# Nanobody mutations against a VapC family toxin

The target is a VapC family toxin from a type II toxin-antitoxin system of Hyphomicrobiales.

Target sequence: MMLLDSHVLLFLLADGGQQIGTDARQQISVAPRVFVSIASIWELEIKRGLSKLTLPVADWYSVVERGIEIIGADIDDAVRAGSLPLHHRDPFDRMIIAQALNRGLVVATRDRAFKSYGVPILWT

Starting nanobody, numbered sequentially along the chain: EVQLVESGGGLVQPGGSLRLSCAASGFTFSGYPMSWVRQAPGKGLEWIGRIDRSGSTDYNPSLKSLVTISRDNSKNTLYLQMNSLRAEDTATYYCATRDPRDIIDFRLHYWGQGTTVTVSS

Predicted complex (target, then binder):
């Protein structure tokens, strides 16, 4: 089971994941469950609102039920995200890291800073 | 209802060859990419390769010299040719395909029950 970071989610939305490396695509293709954090949706909507990003989706509800499960944040996630060492300062990425650690998930990412937290990584 | 049924598994000697088949029904087979995946006893799923609508193939680099994927759209059948088989190729072999509603183009949703290949002297 794996948790996608925000950039991997964006690649999937943009072109079905063609920019994702071959090894990562192979492992994602057979993953029984694929998760995305609510933090990624929040981050992407901020960027859309600032005109820094054009999203290929109008309605997250129509997308979410089609192969990706959303993880909401709970108190344990918030506590861990706030207490992580300061290797990574982005609050959205810190939430993703916390959620992965709390649930034993592999994170699909190309951001090498995630490695510093000891979370299992699938390099995209 | 999408259905995938693998066949052609069995016992084969090391160095031997085997061709697996996957009969597909319940969807327009010619419009879908198709994939083979295997699972050795006590191990995780290992992706073997994919063939797209045009017949273009993409393989797991570690298996590329051992396997050939083909399709016959007139028979709704996917094939896996395996050569120079080794004991470590002992596994259950599955064919699989995507759900067209899935936003992840390469994610496999529909799976057959699998056919077992045993490579043993």
């Amino acid at each position: 089971m794996m948790l996608l970071d925000s950039h991997v989610l964006l690649f999937l939305l943009a072109d079905g994941g063609q920019q994702i490396g071959t090894d990562a695509r192979q492992q994602i293709s057979v993953a029984p469950r694929v998760f995305v954090s609510i933090a990624s949706i929040w981050e992407l909507e901020i960027k859309r609102g600032l005109s820094k990003l054009t999203l290929p989706v109008a309605d997250w509800y129509s997308v979410v039920e089609r192969g990706i499960e959303i993880i909401g944040a709970d108190i344990d996630d918030a506590v861990r995200a706030g207490s992580l060492p300061l290797h990574h300062r982005d609050p959205f990425d810190r939430m993703i890291i916390a959620q992965a650690l709390n649930r034993g998930l592999v994170v699909a990412t190309r951001d090498r800073a995630f490695k510093s937290y000891g979370v299992p990584i699938l390099w995209t | 209802e999408v259905q995938l049924v693998e066949s052609g598994g069995g016992l084969v000697q090391p160095g031997g060859s085997l061709r697996l088949s996957c009969a597909a029904s319940g969807f327009t087979f010619s419009g879908y990419p198709m994939s083979w995946v295997r699972q050795a006893p006590g191990k995780g799923l290992e992706w073997i390769g994919r063939i797209d609508r045009s017949g273009s193939t993409d393989y797991n680099p570690s298996l590329k010299s051992l396997v050939t994927i083909s399709r016959d759209n007139s028979k709704n059948t996917l094939y896996l040719q395996m050569n120079s088989l080794r004991a470590e190729d002992t596994a259950t072999y599955y064919c699989a395909t995507r759900d067209p509603r899935d936003i992840i183009d390469f994610r496999l949703h529909y799976w057959g029950q699998g056919t077992t290949v045993t490579v043993s002297s």

All structures and outcomes here are computed predictions, and none comes from an experiment.

## D105W

What does D105W, in the binder's CDR3 loop, do to the starting design? The predicted effect is positive, so this design becomes the reference, the best so far and the basis for further mutations.

D105 rests against target G16. W105 keeps that contact and adds a hydrogen bond to the G16 backbone, while binder R107 gains contact with target S29. Glycine leaves its backbone accessible, which may suit a flat ring carrying a hydrogen-bond donor.

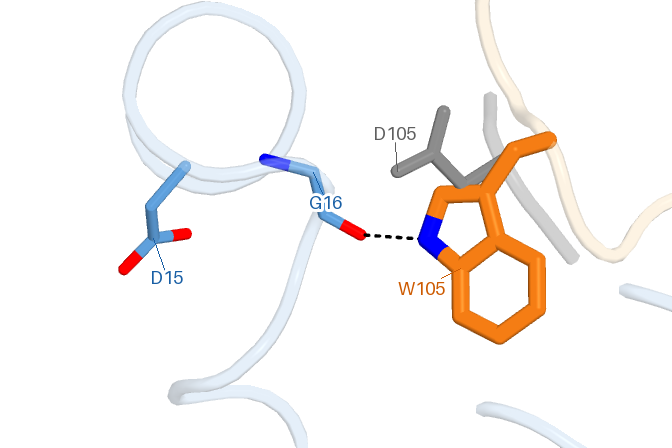
D105W beside target D15 and G16, with the old side chain gray, the new one orange and target residues blue. Each close-up shows one of several predicted models, with close polar atoms joined by dashes; the text counts only contacts that most of the models share.

## D102H and R107K

How does the reference respond to D102H with R107K? The design ranks higher, and both mutations carry forward.

D102 only grazes target R66 and G67, whereas H102 lies against G67 and hydrogen-bonds to its backbone. K107 retains arginine's contacts with target S29 and V34 but bonds to the backbone of A31 instead of P32 and G67. Either mutation could supply the gain.

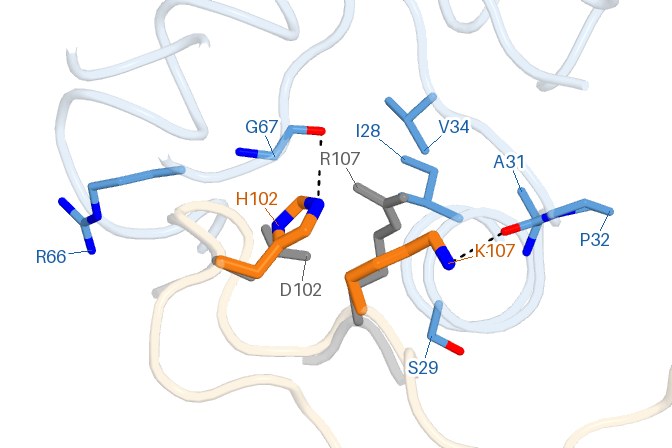
D102H and R107K with target S29, A31, P32, V34, R66 and G67.

## F106S

What happens with F106S? The design is predicted to bind far worse, and the reference stands.

F106 lies against target L12, R25, I28 and S29, all in helices. With serine, the binder has no reliable placement. A small polar side chain probably cannot replace the nonpolar surface that the ring buries there.

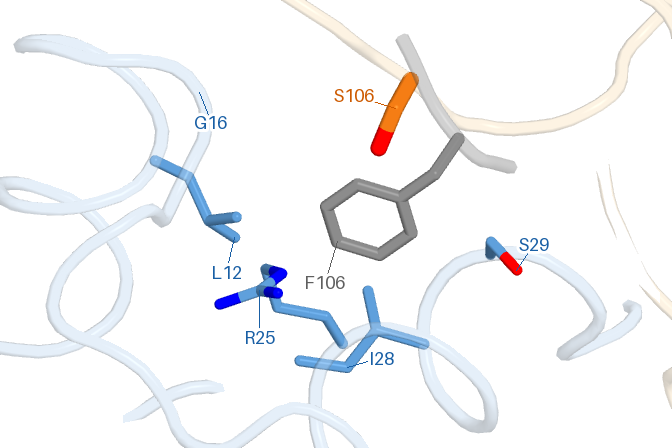
F106S with target L12, R25, I28 and S29.

## R101Y and L108H

How do R101Y and L108H fare together? They are computed to be highly unfavorable and are dropped.

In the reference, the R101 backbone hydrogen-bonds to target R66, while L108 touches target S29 and shares a backbone hydrogen bond with it. The variant's position is uncertain. Both new residues could still make backbone bonds, so side-chain fit or loop shape may be the problem.

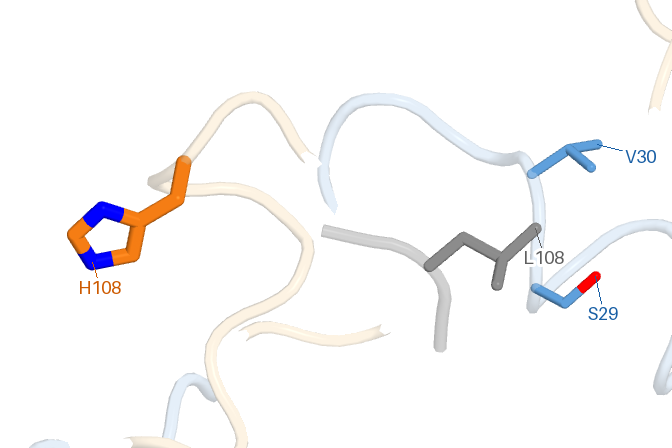
L108H overlaid on the reference pose, near target S29 and V30.

## I103A and K107E

What follows from I103A with K107E? This design ranks far lower than the reference.

I103 contacts target L13, R66 and I68, and K107 hydrogen-bonds to the target A31 backbone. No dependable complex emerges for the variant. Alanine may leave a hydrophobic gap, and negatively charged glutamate cannot replace lysine as a hydrogen-bond donor.

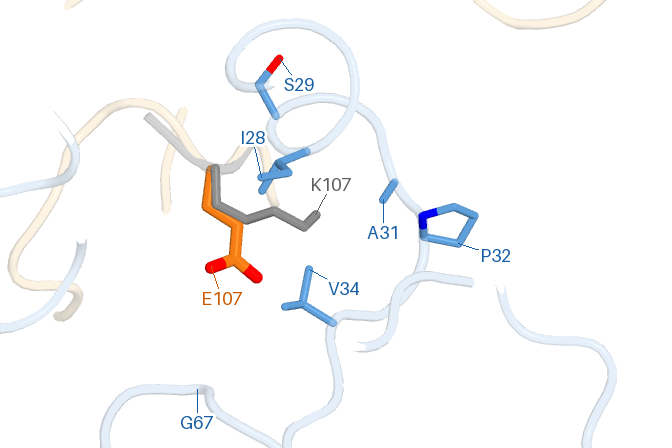
K107E on the reference pose, with target S29, A31, P32 and V34.

## L108G

What is the effect of L108G alone? The predicted effect is strongly negative, so leucine stays.

L108 sits against target S29, and their backbones are hydrogen-bonded. Glycine could in principle keep that bond, yet the binder can no longer be placed with confidence. This suggests that the side chain matters too, through packing or by restraining the loop.

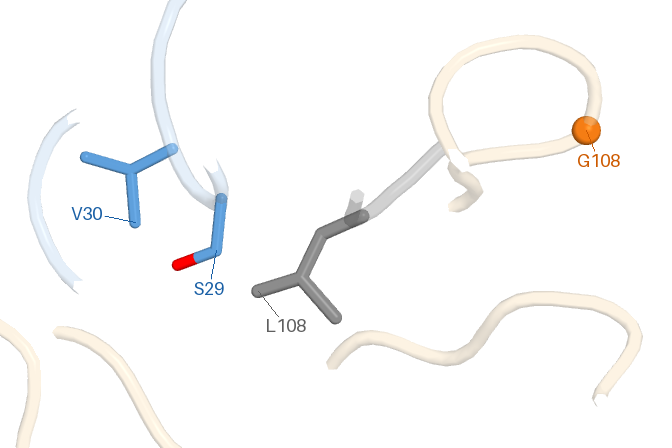
L108G superimposed on the reference pose beside target S29 and V30.

## R101K and L108D

Where does a design with R101K and L108D rank? It ranks far lower, and neither mutation is kept.

Without a trustworthy pose, the fate of the backbone-mediated bonds to target R66 and S29 is unknown. R101K preserves charge, while L108D puts an acid where a nonpolar side chain meets the target. Aspartate is the likelier culprit, though the pair does not isolate it.

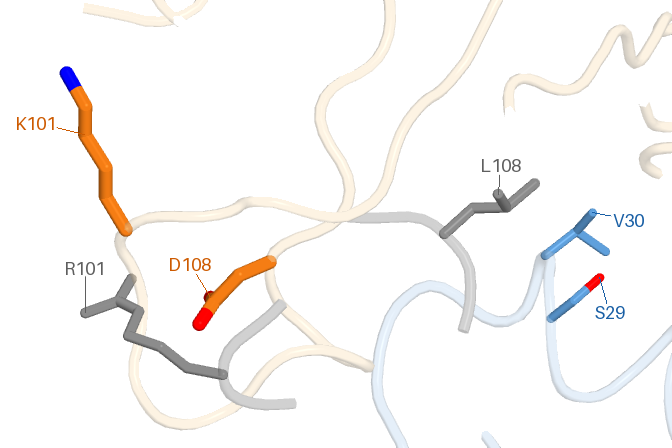
R101K and L108D on the reference pose, with target S29 and V30.

## I103Q and K107Y

How does I103Q combine with K107Y? The pair is predicted to bind much worse, leaving the reference unchanged.

The variant finds no clear arrangement on the target. Glutamine would bring a polar amide toward target L13 and I68, and a rigid tyrosine may not reproduce lysine's reach to the target A31 backbone. Either could account for the loss.

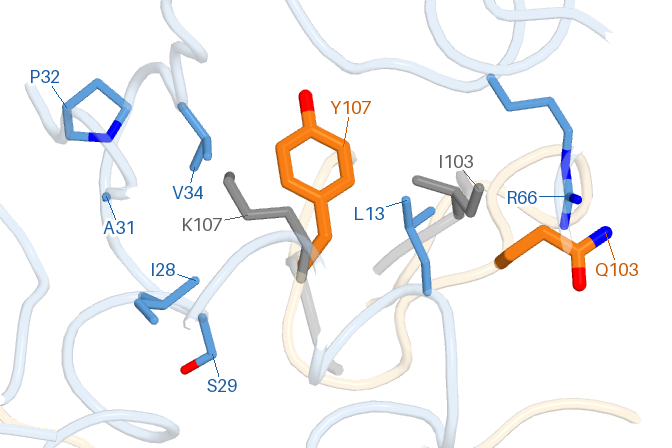
I103Q and K107Y overlaid on the reference pose, with target L13, A31, V34 and R66.

## I103R and I104V

What comes of I103R with I104V? The combination is computed to be very unfavorable and is set aside.

The two isoleucines cover a hydrophobic patch, with I103 on target L13 and I68, and I104 on target L12, I28, V34 and I68. The new contacts cannot be assigned reliably. Arginine may bury a charge near target R66, itself positive, while the shorter valine may loosen the fit.

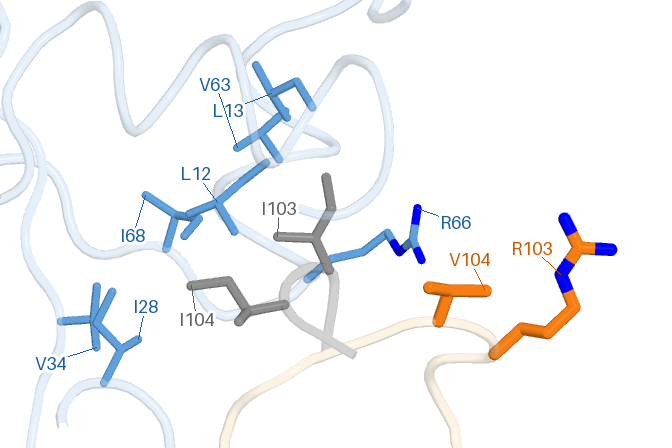
I103R and I104V on the reference pose, among target L12, L13, I28, V34, R66 and I68.

## R101Y and I104P

How do R101Y and I104P compare with the reference? They rank far lower and are discarded.

No convincing pose remains to show the bond to target R66 or the hydrophobic contacts of binder position 104. Proline restricts the backbone and could distort CDR3. However, both designs containing R101Y fare badly, so tyrosine may contribute.

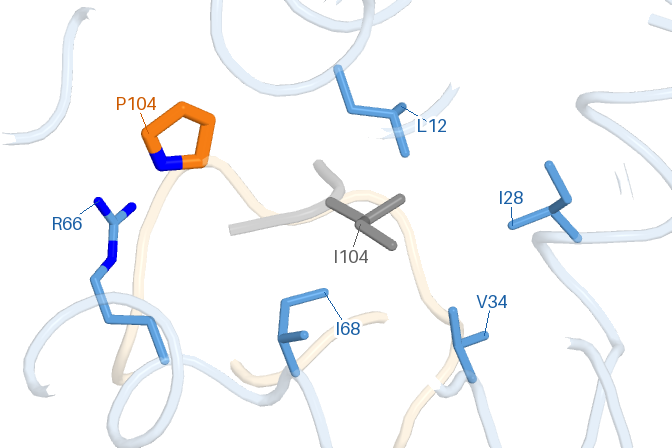
I104P laid onto the reference pose, with target L12, I28, V34 and I68.

## F106Y and K107A

What do F106Y and K107A do together? Their predicted effect is strongly negative, and the reference holds.

The variant's binding geometry is unresolved. Tyrosine adds a hydroxyl that may fit poorly where F106 meets target L12 and I28. Alanine lacks both the amine that bonds to target A31 and most of the chain that lies along V34. The two costs cannot be separated here.

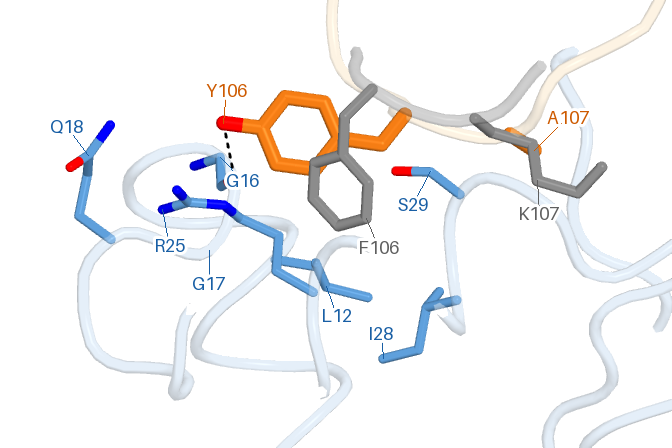
F106Y and K107A with target L12, G16, R25, I28 and S29.

## H102S and I103L

What changes with H102S and I103L? The design is predicted to bind worse and is not carried forward.

S102 hydrogen-bonds to the backbone of target R66, replacing histidine's bond and contact with G67. L103 keeps isoleucine's contacts with target L13, R66 and I68, including the backbone bond to R66. Losing G67 or altering side-chain branching may matter, but such similar contacts do not settle the cause.

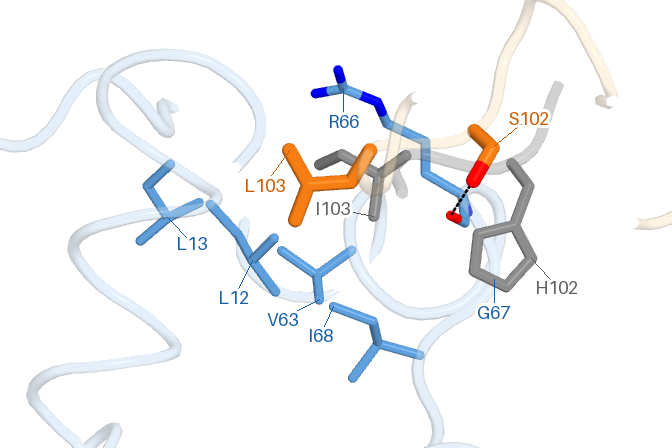
H102S and I103L with target L13, R66, G67 and I68.

## F106M and L108D

How does the pairing of F106M and L108D turn out? It ranks far below the reference, so both mutations are dropped.

The binder's location on the target becomes doubtful. Methionine is nonpolar but lacks the flat face that F106 presents to the target helices. Aspartate again replaces leucine beside target S29. Both positions also suffer when mutated alone, so each may contribute.

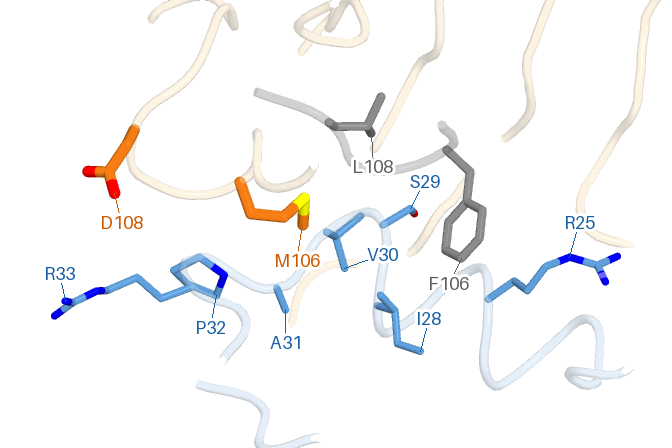
F106M and L108D on the reference pose, with target R25, I28, S29 and V30.

## Y32P and I103W

What results from Y32P with I103W? The design is computed to be favorable and becomes the reference.

W103 keeps the contacts with target L13, R66 and I68 and the backbone bond to R66, and also reaches L4, L9, L12, V36, V63 and G67. Some packing is lost elsewhere: binder H102 on target G67, I104 on target I68, and K107 on target S29.

The large ring plausibly fills a hydrophobic pocket that isoleucine only partly occupies. Binder position 32, in CDR1, makes no lasting target contact before or after, although an indirect effect of proline remains possible.

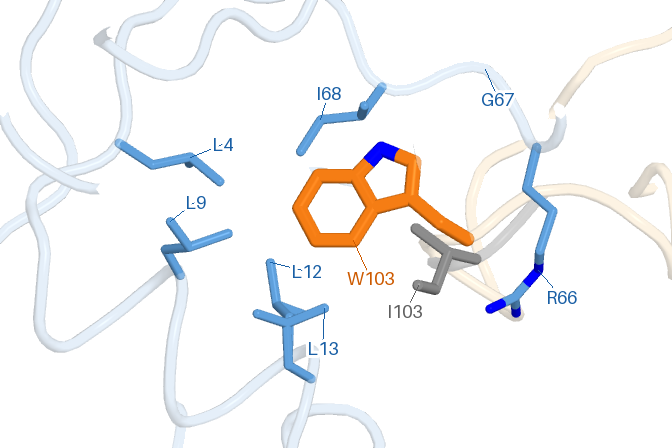
I103W among target L4, L9, L12, L13, R66, G67 and I68.

## W103H and F106Q

How do W103H and F106Q affect the design? It is predicted to bind far worse, and the reference is retained.

W103 spans the target pocket around L9, L13 and V63, and F106 covers the neighboring L12 and I28. Their replacements yield no credible pose, probably because smaller, more polar side chains match these surfaces poorly.

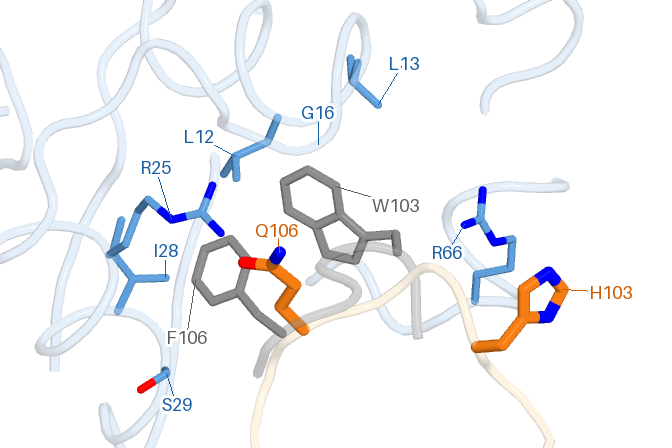
W103H and F106Q on the reference pose, with target L12, L13, R25, I28, S29 and R66.

## D102H, I103W, D105W, R107K and Y32P together

The best design carries these five mutations. It ranks far higher than the start, and its interface is predicted with moderate confidence.

Final sequence: EVQLVESGGGLVQPGGSLRLSCAASGFTFSGPPMSWVRQAPGKGLEWIGRIDRSGSTDYNPSLKSLVTISRDNSKNTLYLQMNSLRAEDTATYYCATRDPRHWIWFKLHYWGQGTTVTVSS

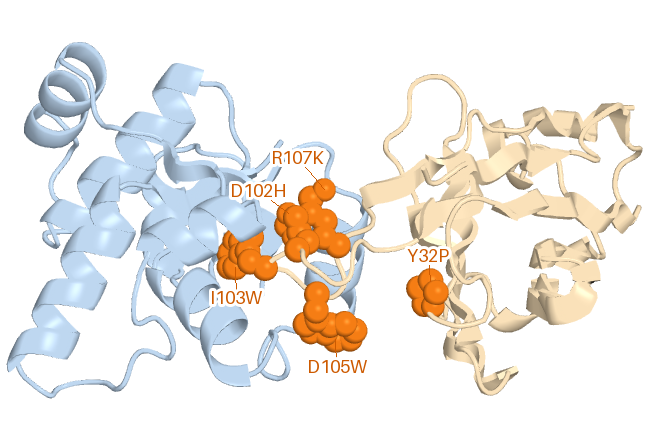
The final complex, with the target pale blue, the binder pale orange and side chains that differ from the start as orange spheres.

## What this target wants from a binder

The predictions favor a CDR3 that covers the target's nonpolar surface and hydrogen-bonds to its backbone. Binder position 103 suits tryptophan, reaching toward target L4, L9, V36 and V63. Beside it, the aliphatic I104 and aromatic F106 cover target L12 and I28, and L108 lies against S29. Single mutations support the importance of F106 and L108, while the evidence at 103 and 104 comes from pairs.

Around this core, the favored design uses W105 and K107 to bond to the backbones of target G16 and A31, with histidine at binder position 102. The backbones of binder 103 and 108 pair with target R66 and S29. Framework residues V37, L45, W47 and W111 contact target V30, though their alternatives are untested.

The predictions argue against serine at 106 and glycine at 108. With less certainty, they also disfavor small, polar or charged residues at 103, valine or proline at 104, polar residues at 108, and losing the long basic side chain at 107.